Interviewer: The target is a polymerase nucleotidyl transferase domain-containing protein from Bifidobacteriaceae: MANNIASSNSLAIGASELTPIAVKNLCEKTARKLGVDELYLFGSVARNAANRDSDVDFIYKIRNDPNPQSPQSAIEEARKKQELRLALSECLGRKVDLVNKDYVTKPLCDGGDAELQRKAFITAINKQPIYKII

The starting antibody Fv, numbered sequentially along each chain, is: VH: QVQLQESGPGLVKPSETLSLTCTVSGFSISDYLLHWVRQAPGKGLEWLGVIASNGDTAYNTPFTSRLTISVDTSKNQFSLKLSSVTAADTAVYYCARIGNTPFDHWGQGTLVTVSS VL: EIVLTQSPDFQSVTPKEKVTITCRASQSVGWFLHWYQQKPDQSPKLLIKHSDDLLSGIPSRFSGSGSGTDFTLTINSLEAEDAATYYCQQSKQFPFTFGQGTKLEIK

A model of the two together, with the target as the first chain:
């Protein structure tokens, strides 16, 4: 693993600066402004195994608007996810991957490859550290 | 660098279909929602609609029966068709994208005049 | 649909003075309110995102404030190049909507 070695003493930003506390400090205000109710850090950063190329992985929940005259639509959900992903990526200077909490919490059902992948993800999440950012 | 460029006919006859294309460069269409906005001469900005790369759309209420937005990811293009146009549809038409913020990049705009 | 009402519609201002433009939403938009500047024959230019986040490259004399339904754009020391029309826009929900605009001229 060519962590800080490739840039011989001149690295300003690296995996050692990307800690769960640093992620919280950089992201919390922005995420709250974008309507995030819950935000959880997982993956290599949460395990303290990040390298210079690691994405930052979050599980998120945005509070649904209680106004019934403008019901949620698939494209409104896509817009909110995109806005959050890009904003958090700007805060961190890294690619951000988002998983909607509903993907983790929805009931298990019979299904093909997609449901098997979801079960594998849930199993992996249950076996690793998760840091609550919000 | 990010660029959006509108193209299409500048003159459209009443009752016909206004058709515009936005060609994008400097970003992947799959990463962004893409919008159309228009501005009648001397008037304010009016949002027309949005498309995601999977083809999902949302349209402003007055246009739901006349407006079609589509995307061609292989050409880095998305398009607008507005049917049954009248003089009220004369405007500068803009394509725009949302980056870290709504409408952080806009095309230069193209004037479409509806006239006999 | 969320209606945005700007005030004033038009303002003529002496250079170096402070300008305040307001935008009121018909229902809460939280922080999802953005400000654009448009000069004649140009595309709109985003100045401020999410009420108070000034975009890179925009002069520090511009600032924004507010949340929910009441928002303000402030220009603290007006310069000649600030003559333009200013729009607020909400992105809380579709359809996205713009305020009617505020035209700013230099005396």
């Amino acid at each position: 693993m060519a962590n800080n070695i490739a840039s011989s003493n001149s690295l300003a930003i690296g995996a050692s600066e990307l800690t769960p506390i640093a992620v919280k400090n950089l992201c919390e205000k922005t995420a709250r402004k974008l309507g995030v109710d819950e935000l959880y850090l997982f993956g290599s950063v949460a395990r303290n195994a990040a390298n210079r190329d690691s994405d930052v992985d979050f599980i998120y929940k945005i509070r649904n608007d209680p106004n019934p005259q403008s019901p949620q639509s698939a494209i409104e959900e896509a817009r909110k996810k995109q806005e959050l992903r890009l904003a958090l990526s700007e805060c961190l200077g890294r690619k951000v991957d988002l998983v909607n909490k509903d993907y983790v919490t929805k009931p298990l059902c019979d299904g093909g490859d997609a449901e098997l992948q979801r079960k594998a993800f849930i199993t992996a999440i249950n076996k690793q550290p998760i840091y609550k950012i919000i | 660098q990010v660029q959006l460029q509108e193209s299409g006919p500048g003159l459209v006859k009443p009752s016909e279909t206004l058709s515009l294309t936005c060609t994008v460069s400097g970003f992947s269409i799959s990463d962004y929602l893409l919008h159309w906005v228009r501005q009648a001469p001397g008037k304010g900005l009016e949002w027309l609609g949005v498309i995601a790369s999977n083809g999902d759309t949302a349209y402003n209420t007055p246009f739901t029966s006349r407006l079609t937005i589509s995307v061609d990811t292989s050409k880095n293009q998305f398009s607008l068709k507005l049917s049954s146009v009248t003089a009220a549809d004369t405007a500068v038409y803009y394509c725009a994208r949302i980056g870290n913020t709504p409408f952080d990049h806009w095309g230069q705009g193209t004037l479409v005049t509806v006239s006999s | 649909e969320i209606v945005l009402t700007q005030s004033p519609d038009f303002q003529s201002v002496t250079p170096k003075e402070k300008v305040t433009i307001t935008c009121r939403a018909s229902q809460s938009v939280g922080w999802f309110l953005h400000w654009y500047q448009q000069k004649p024959d140009q595309s709109p230019k985003l100045l401020i995102k999410h009420s108070d986040d000034l975009l890179s490259g925009i002069p520090s004399r511009f600032s924004g404030s507010g949340s929910g339904t009441d928002f303000t754009l402030t220009i603290n020391s007006l310069e000649a190049e600030d003559a333009a029309t200013y729009y607020c826009q909400q992105s809380k929900q579709f359809p996205f909507t713009f305020g009617q605009g505020t035209k700013l001229e230099i005396k």

Designer: Every structure and outcome here comes from comparing computed predictions, not from measurement.

Interviewer: VL F94 packs against target I75, E76 and R79, while VH D56 and VL Q93 only graze the target. Is VH D56Q with VL Q93S and F94L a gain-of-affinity mutant?

Designer: No, predicted affinity falls. VL L94 keeps the backbone hydrogen bond to target E76 but trades R79 for Q72, and the other two stay peripheral. That trade may matter, though no substitution is isolated.

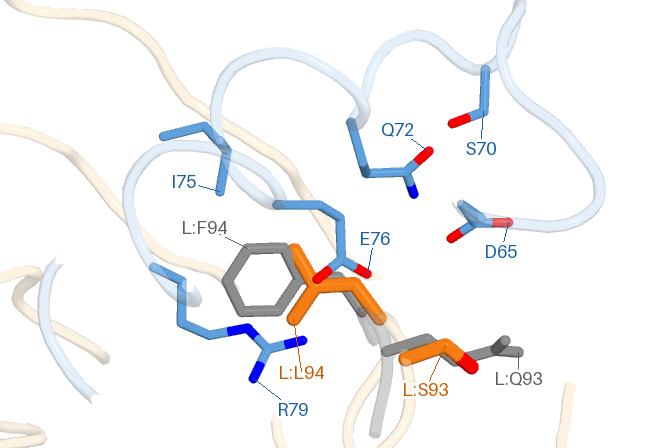
VL F94L and Q93S near target I75, E76 and R79, with old side chains gray, new ones orange and target residues blue. Only one of the repeated predictions is pictured each time, with dashes for its possible hydrogen bonds; some don't hold up in repeat predictions, and the text doesn't count them.

Interviewer: VH V50 rests on target I75, and VL S91 makes a backbone hydrogen bond to target R79. Do VH V50F and VL S91R reduce affinity?

Designer: Yes, predicted affinity drops sharply. No reliable pose emerges, perhaps because one or both larger side chains lack room.

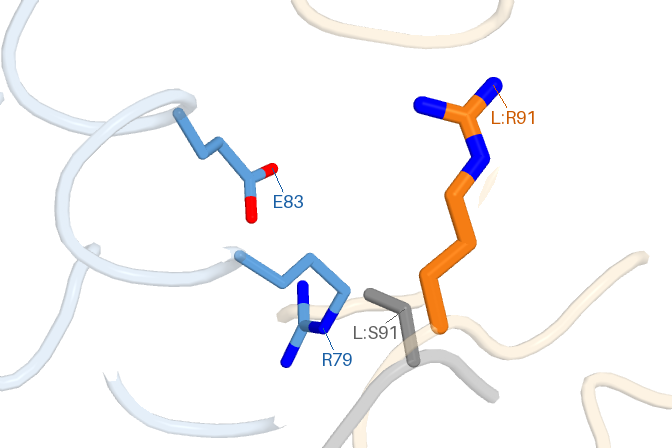
VL S91R near target R79 and E83.

Interviewer: Back to the peripheral VL Q93, and VL F94 on target I75, E76 and R79. Should VL Q93Y with F94K be considered a gain-of-binding mutant?

Designer: No, it is predicted to lose binding heavily, and its placement is uncertain. Lysine may be a poor neighbor for the target's hydrophobic I75 and positive R79.

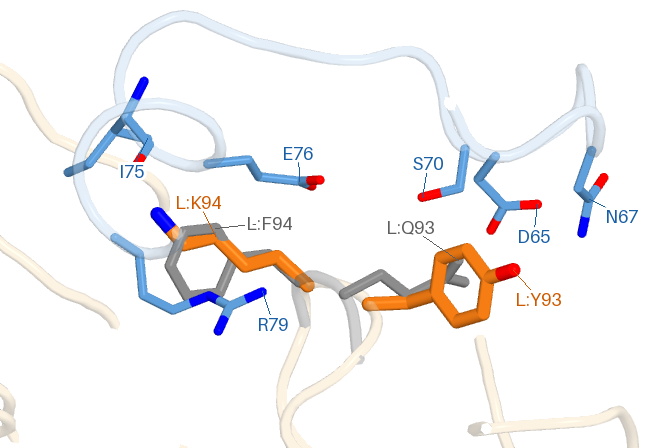
VL F94K and Q93Y, overlaid on the parent pose, near target I75, E76 and R79.

Interviewer: VL D53 forms a salt bridge with target K33, VL F96 lies against target R79, and VH P102 has no steady contact. Give me a call on VH P102A with VL D53T and F96W: keep, cut, or indifferent?

Designer: Cut; modelled binding worsens greatly. VL W96 still meets R79, but neutral VL T53 gives up the salt bridge, which may contribute.

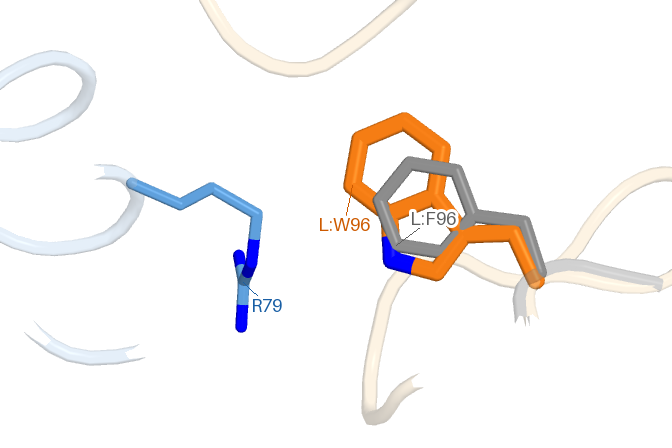
VL F96W beside target R79, with the parent overlaid on the new pose.

Interviewer: VH G99 just brushes target L86, and VL W31 leans on target K33. Would VH G99L with VL W31A tighten or loosen the grip?

Designer: Tighten it greatly, by prediction, so this becomes the parent sequence. In CDR-H3, VH L99 packs against target Q82 and L86, and VH T101 also reaches L86. VL A31 still contacts K33. Covering hydrophobic L86 plausibly helps, though either substitution could contribute.

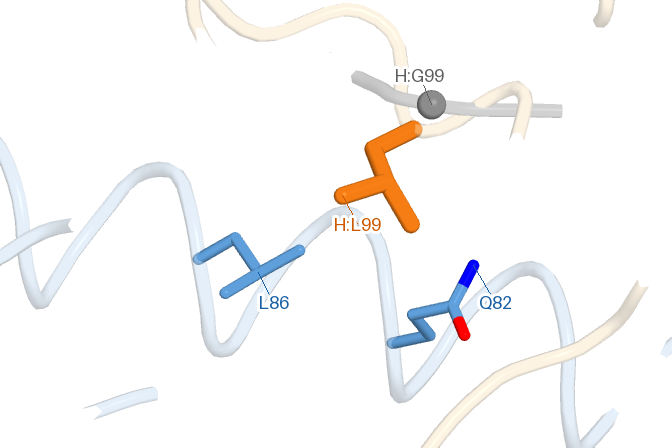
VH G99L beside target Q82 and L86.

Interviewer: VH D56 now sits against target I75, and VL A31 against target K33. Rate VH D56L with VL A31E as positive, negative, or null for affinity.

Designer: Strongly negative, the predictions say. VH L56 contacts target A74 and I75, and VL E31 keeps K33, but VH L99 and T101 lose their packing. That distant loss may be the cost.

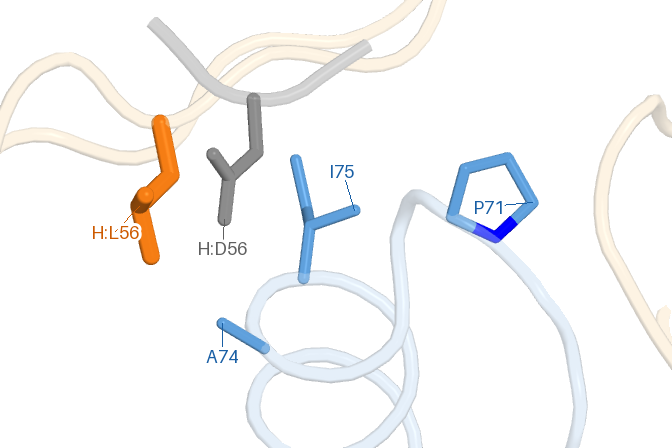
VH D56L near target P71, A74 and I75.

Interviewer: VH D56 contacts target I75, VL F32 covers target L34 and E83, and VL Q93 skims target E76 and R79. Is VH D56R with VL F32L and Q93N a gain-of-affinity mutant?

Designer: No, computed affinity declines. VL N93 gains a hydrogen bond to E76, but VH R56 only grazes I75, VL L32 loses E83, and VH L99 loses its packing. Those losses probably outweigh the gains.

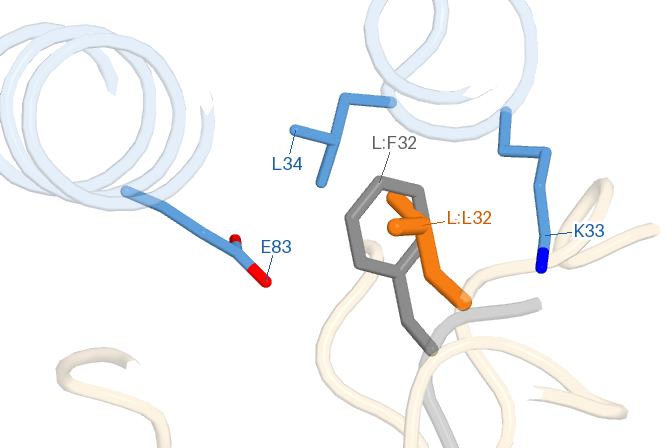
VL F32L near target K33, L34 and E83.

Interviewer: VL K92 has a backbone hydrogen bond to target R79, VL Q93 remains peripheral, and VL F94 spans target I75, E76 and R79. Do VL K92N, Q93S and F94L reduce affinity?

Designer: No, they raise predicted affinity, and all three join the parent sequence. VL N92 and S93 touch only lightly, while VL L94 holds E76 and R79. The contacts don't explain the gain. Q93S and F94L appeared in an earlier losing mutant, so their partners or the changed parent presumably matter.

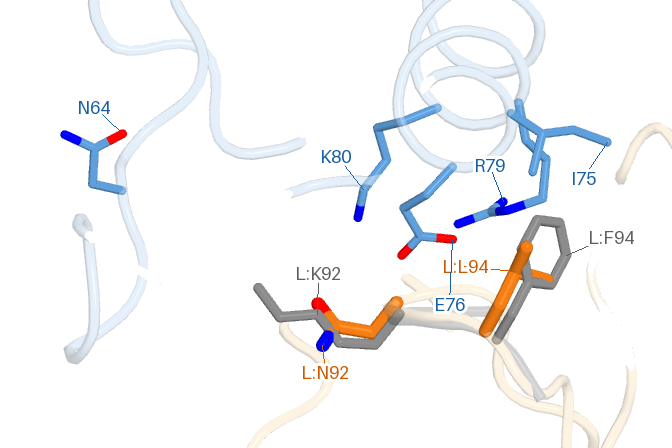
VL F94L and K92N near target I75, E76, R79 and K80.

Interviewer: VH L99 meets target Q82 and L86, VH T101 meets L86 too, and VH P102 now meets target E90. Should VH L99A, T101S and P102S count as a gain-of-binding mutant?

Designer: No, predicted binding falls steeply, leaving no dependable pose. The smaller side chains probably strip away packing, and losing proline may slacken the loop.

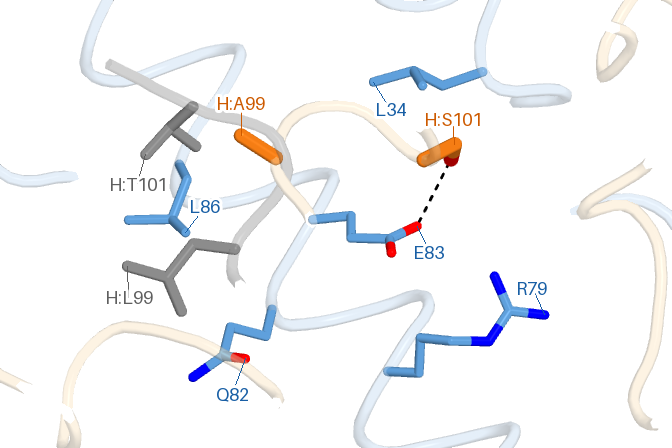
VH L99A and T101S near target Q82, E83 and L86.

Interviewer: VL H50 hydrogen-bonds to target K33 and E83 and touches L34. VL D52 pairs with K33's charge, and VL N92 is marginal. Keep, cut, or indifferent on VL H50F, D52E and N92G?

Designer: Cut; expected binding is much worse. The pose shifts, VL F50 retains only L34, VL E52 loses the salt bridge, and VL G92 stays marginal. These polar contacts seem to need precise geometry, since keeping the negative charge doesn't preserve the bridge.

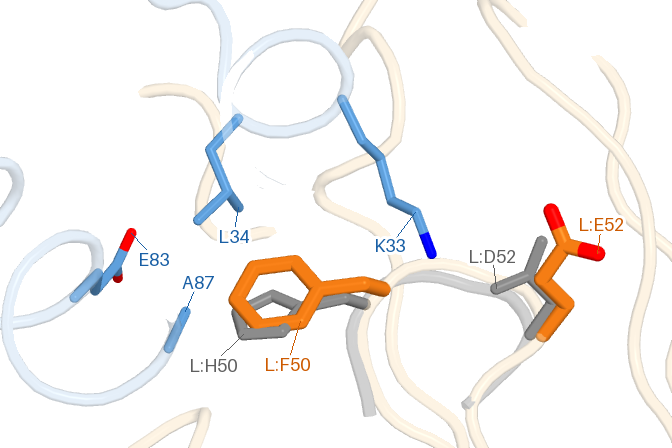
VL H50F and D52E near target K33, L34 and E83.

Interviewer: VL A31 contacts target K33, VL H50 links target K33, L34 and E83, and VL F96 lies on target R79. Would VL A31W, H50Y and F96D tighten or loosen the grip?

Designer: Loosen it, as modelled. VL W31 and Y50 keep those contacts, and VL D96 forms a salt bridge with R79. However, VL S91 and L94 lose hydrogen bonds to target E83 and E76 respectively. The new charge pair may not repay those losses and the missing aromatic packing.

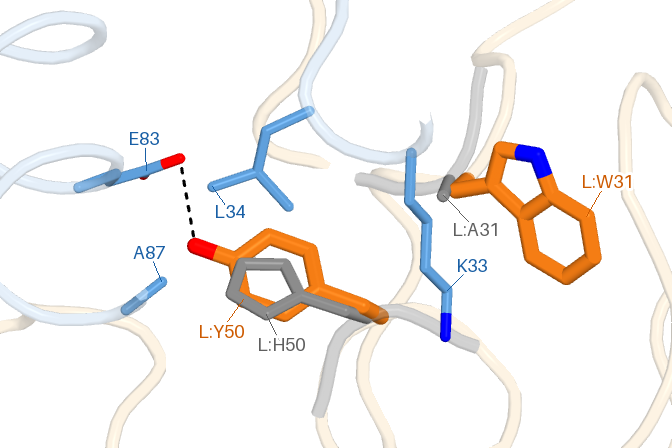
VL H50Y and A31W near target K33, L34 and E83.

Interviewer: VH L33 touches target I75 and R79, VH I98 has no stable contact, and VL L94 holds target E76 and R79. Rate VH L33F and I98S with VL L94F: positive, negative, or null?

Designer: Negative for predicted affinity. VH F33 adds target A78 and VL F94 adds I75, but the pose moves. VH T101 leaves target L86, and VL K49 loses its salt bridge to target E90, which may explain the decline.

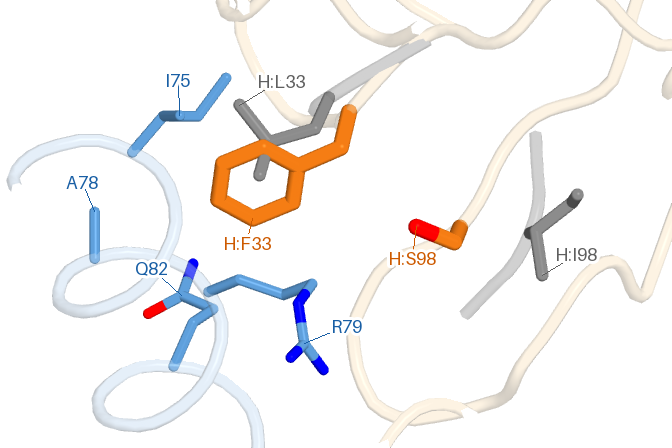
VH L33F and I98S near target I75, A78, R79 and Q82, with the parent overlaid on the new pose.

Interviewer: VH T57 hardly reaches target I75, and VL A31 rests on target K33. Is VH T57Y with VL A31Q a gain-of-affinity mutant?

Designer: No, computed affinity is far lower. Both positions keep similar contacts, but VH L99 loses target Q82 and L86. That also happens in the mutant carrying VL A31E, hinting at an indirect effect of this position, though neither case isolates it.

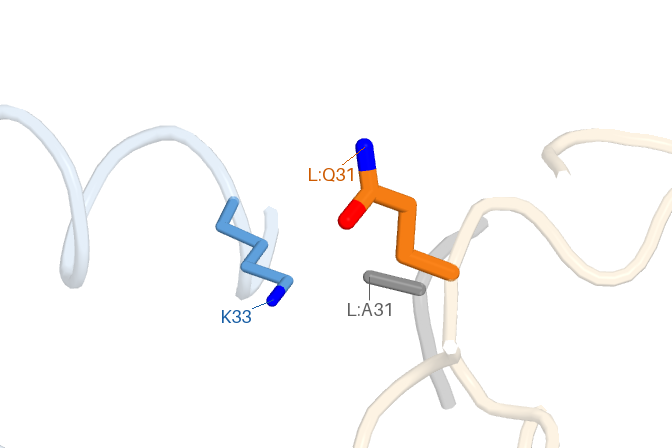
VL A31Q beside target K33.

Interviewer: VH N100 packs against target E83, and VL F96 against target R79. Do VH N100A and VL F96L reduce affinity?

Designer: No, predicted affinity stays about level, and the parent sequence stands. VL L96 still covers R79, VH A100 just grazes target Q82 and L86, and VH L99 loses Q82. Neither original side chain seems essential in this combination.

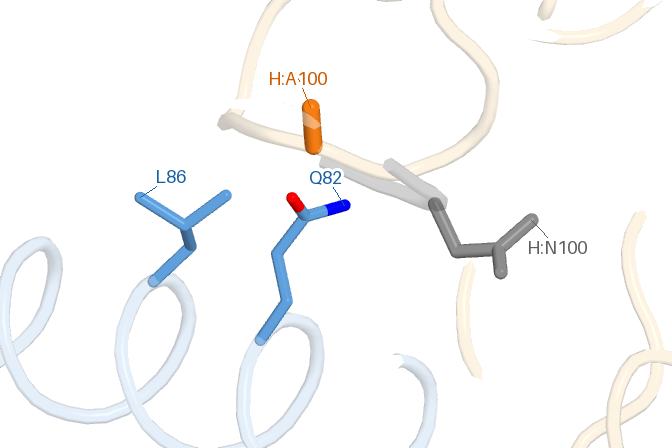
VH N100A near target Q82 and L86, with the parent overlaid on the new pose.

Interviewer: Which design is best overall?

Designer: The one carrying VH G99L and VL W31A, K92N, Q93S and F94L, with a confidently modelled interface and far better predicted binding than the start: VH: QVQLQESGPGLVKPSETLSLTCTVSGFSISDYLLHWVRQAPGKGLEWLGVIASNGDTAYNTPFTSRLTISVDTSKNQFSLKLSSVTAADTAVYYCARILNTPFDHWGQGTLVTVSS VL: EIVLTQSPDFQSVTPKEKVTITCRASQSVGAFLHWYQQKPDQSPKLLIKHSDDLLSGIPSRFSGSGSGTDFTLTINSLEAEDAATYYCQQSNSLPFTFGQGTKLEIK

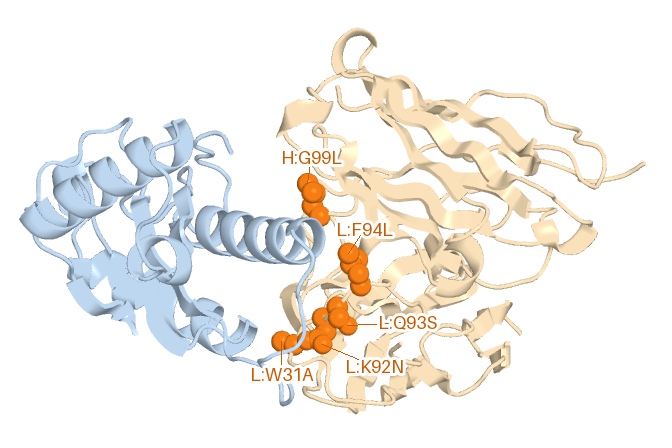
The final complex, with the target pale blue, the binder pale orange and substituted side chains as orange spheres.

Interviewer: What does this target want from a binder?

Designer: The predictions favor moderately sized nonpolar side chains along its helical surface: VH L33, V50 and A52 around target I75, VH L99 with T101 over target L86, and VL L94 and F96 against target R79. Leucine also appears tolerated at VL 96.

They also favor VL F32 on target L34 and E83, a hydrogen-bonding side chain at VL 50, and salt bridges from VL D52 to target K33 and VL K49 to target E90.

They disfavor mutants that enlarge VH 50 and VL 91 together, put charge at VL 94 or 96, replace the small VL A31, or strip the CDR-H3 packing from target L86. Because every mutant combines substitutions, each single-position preference remains an inference.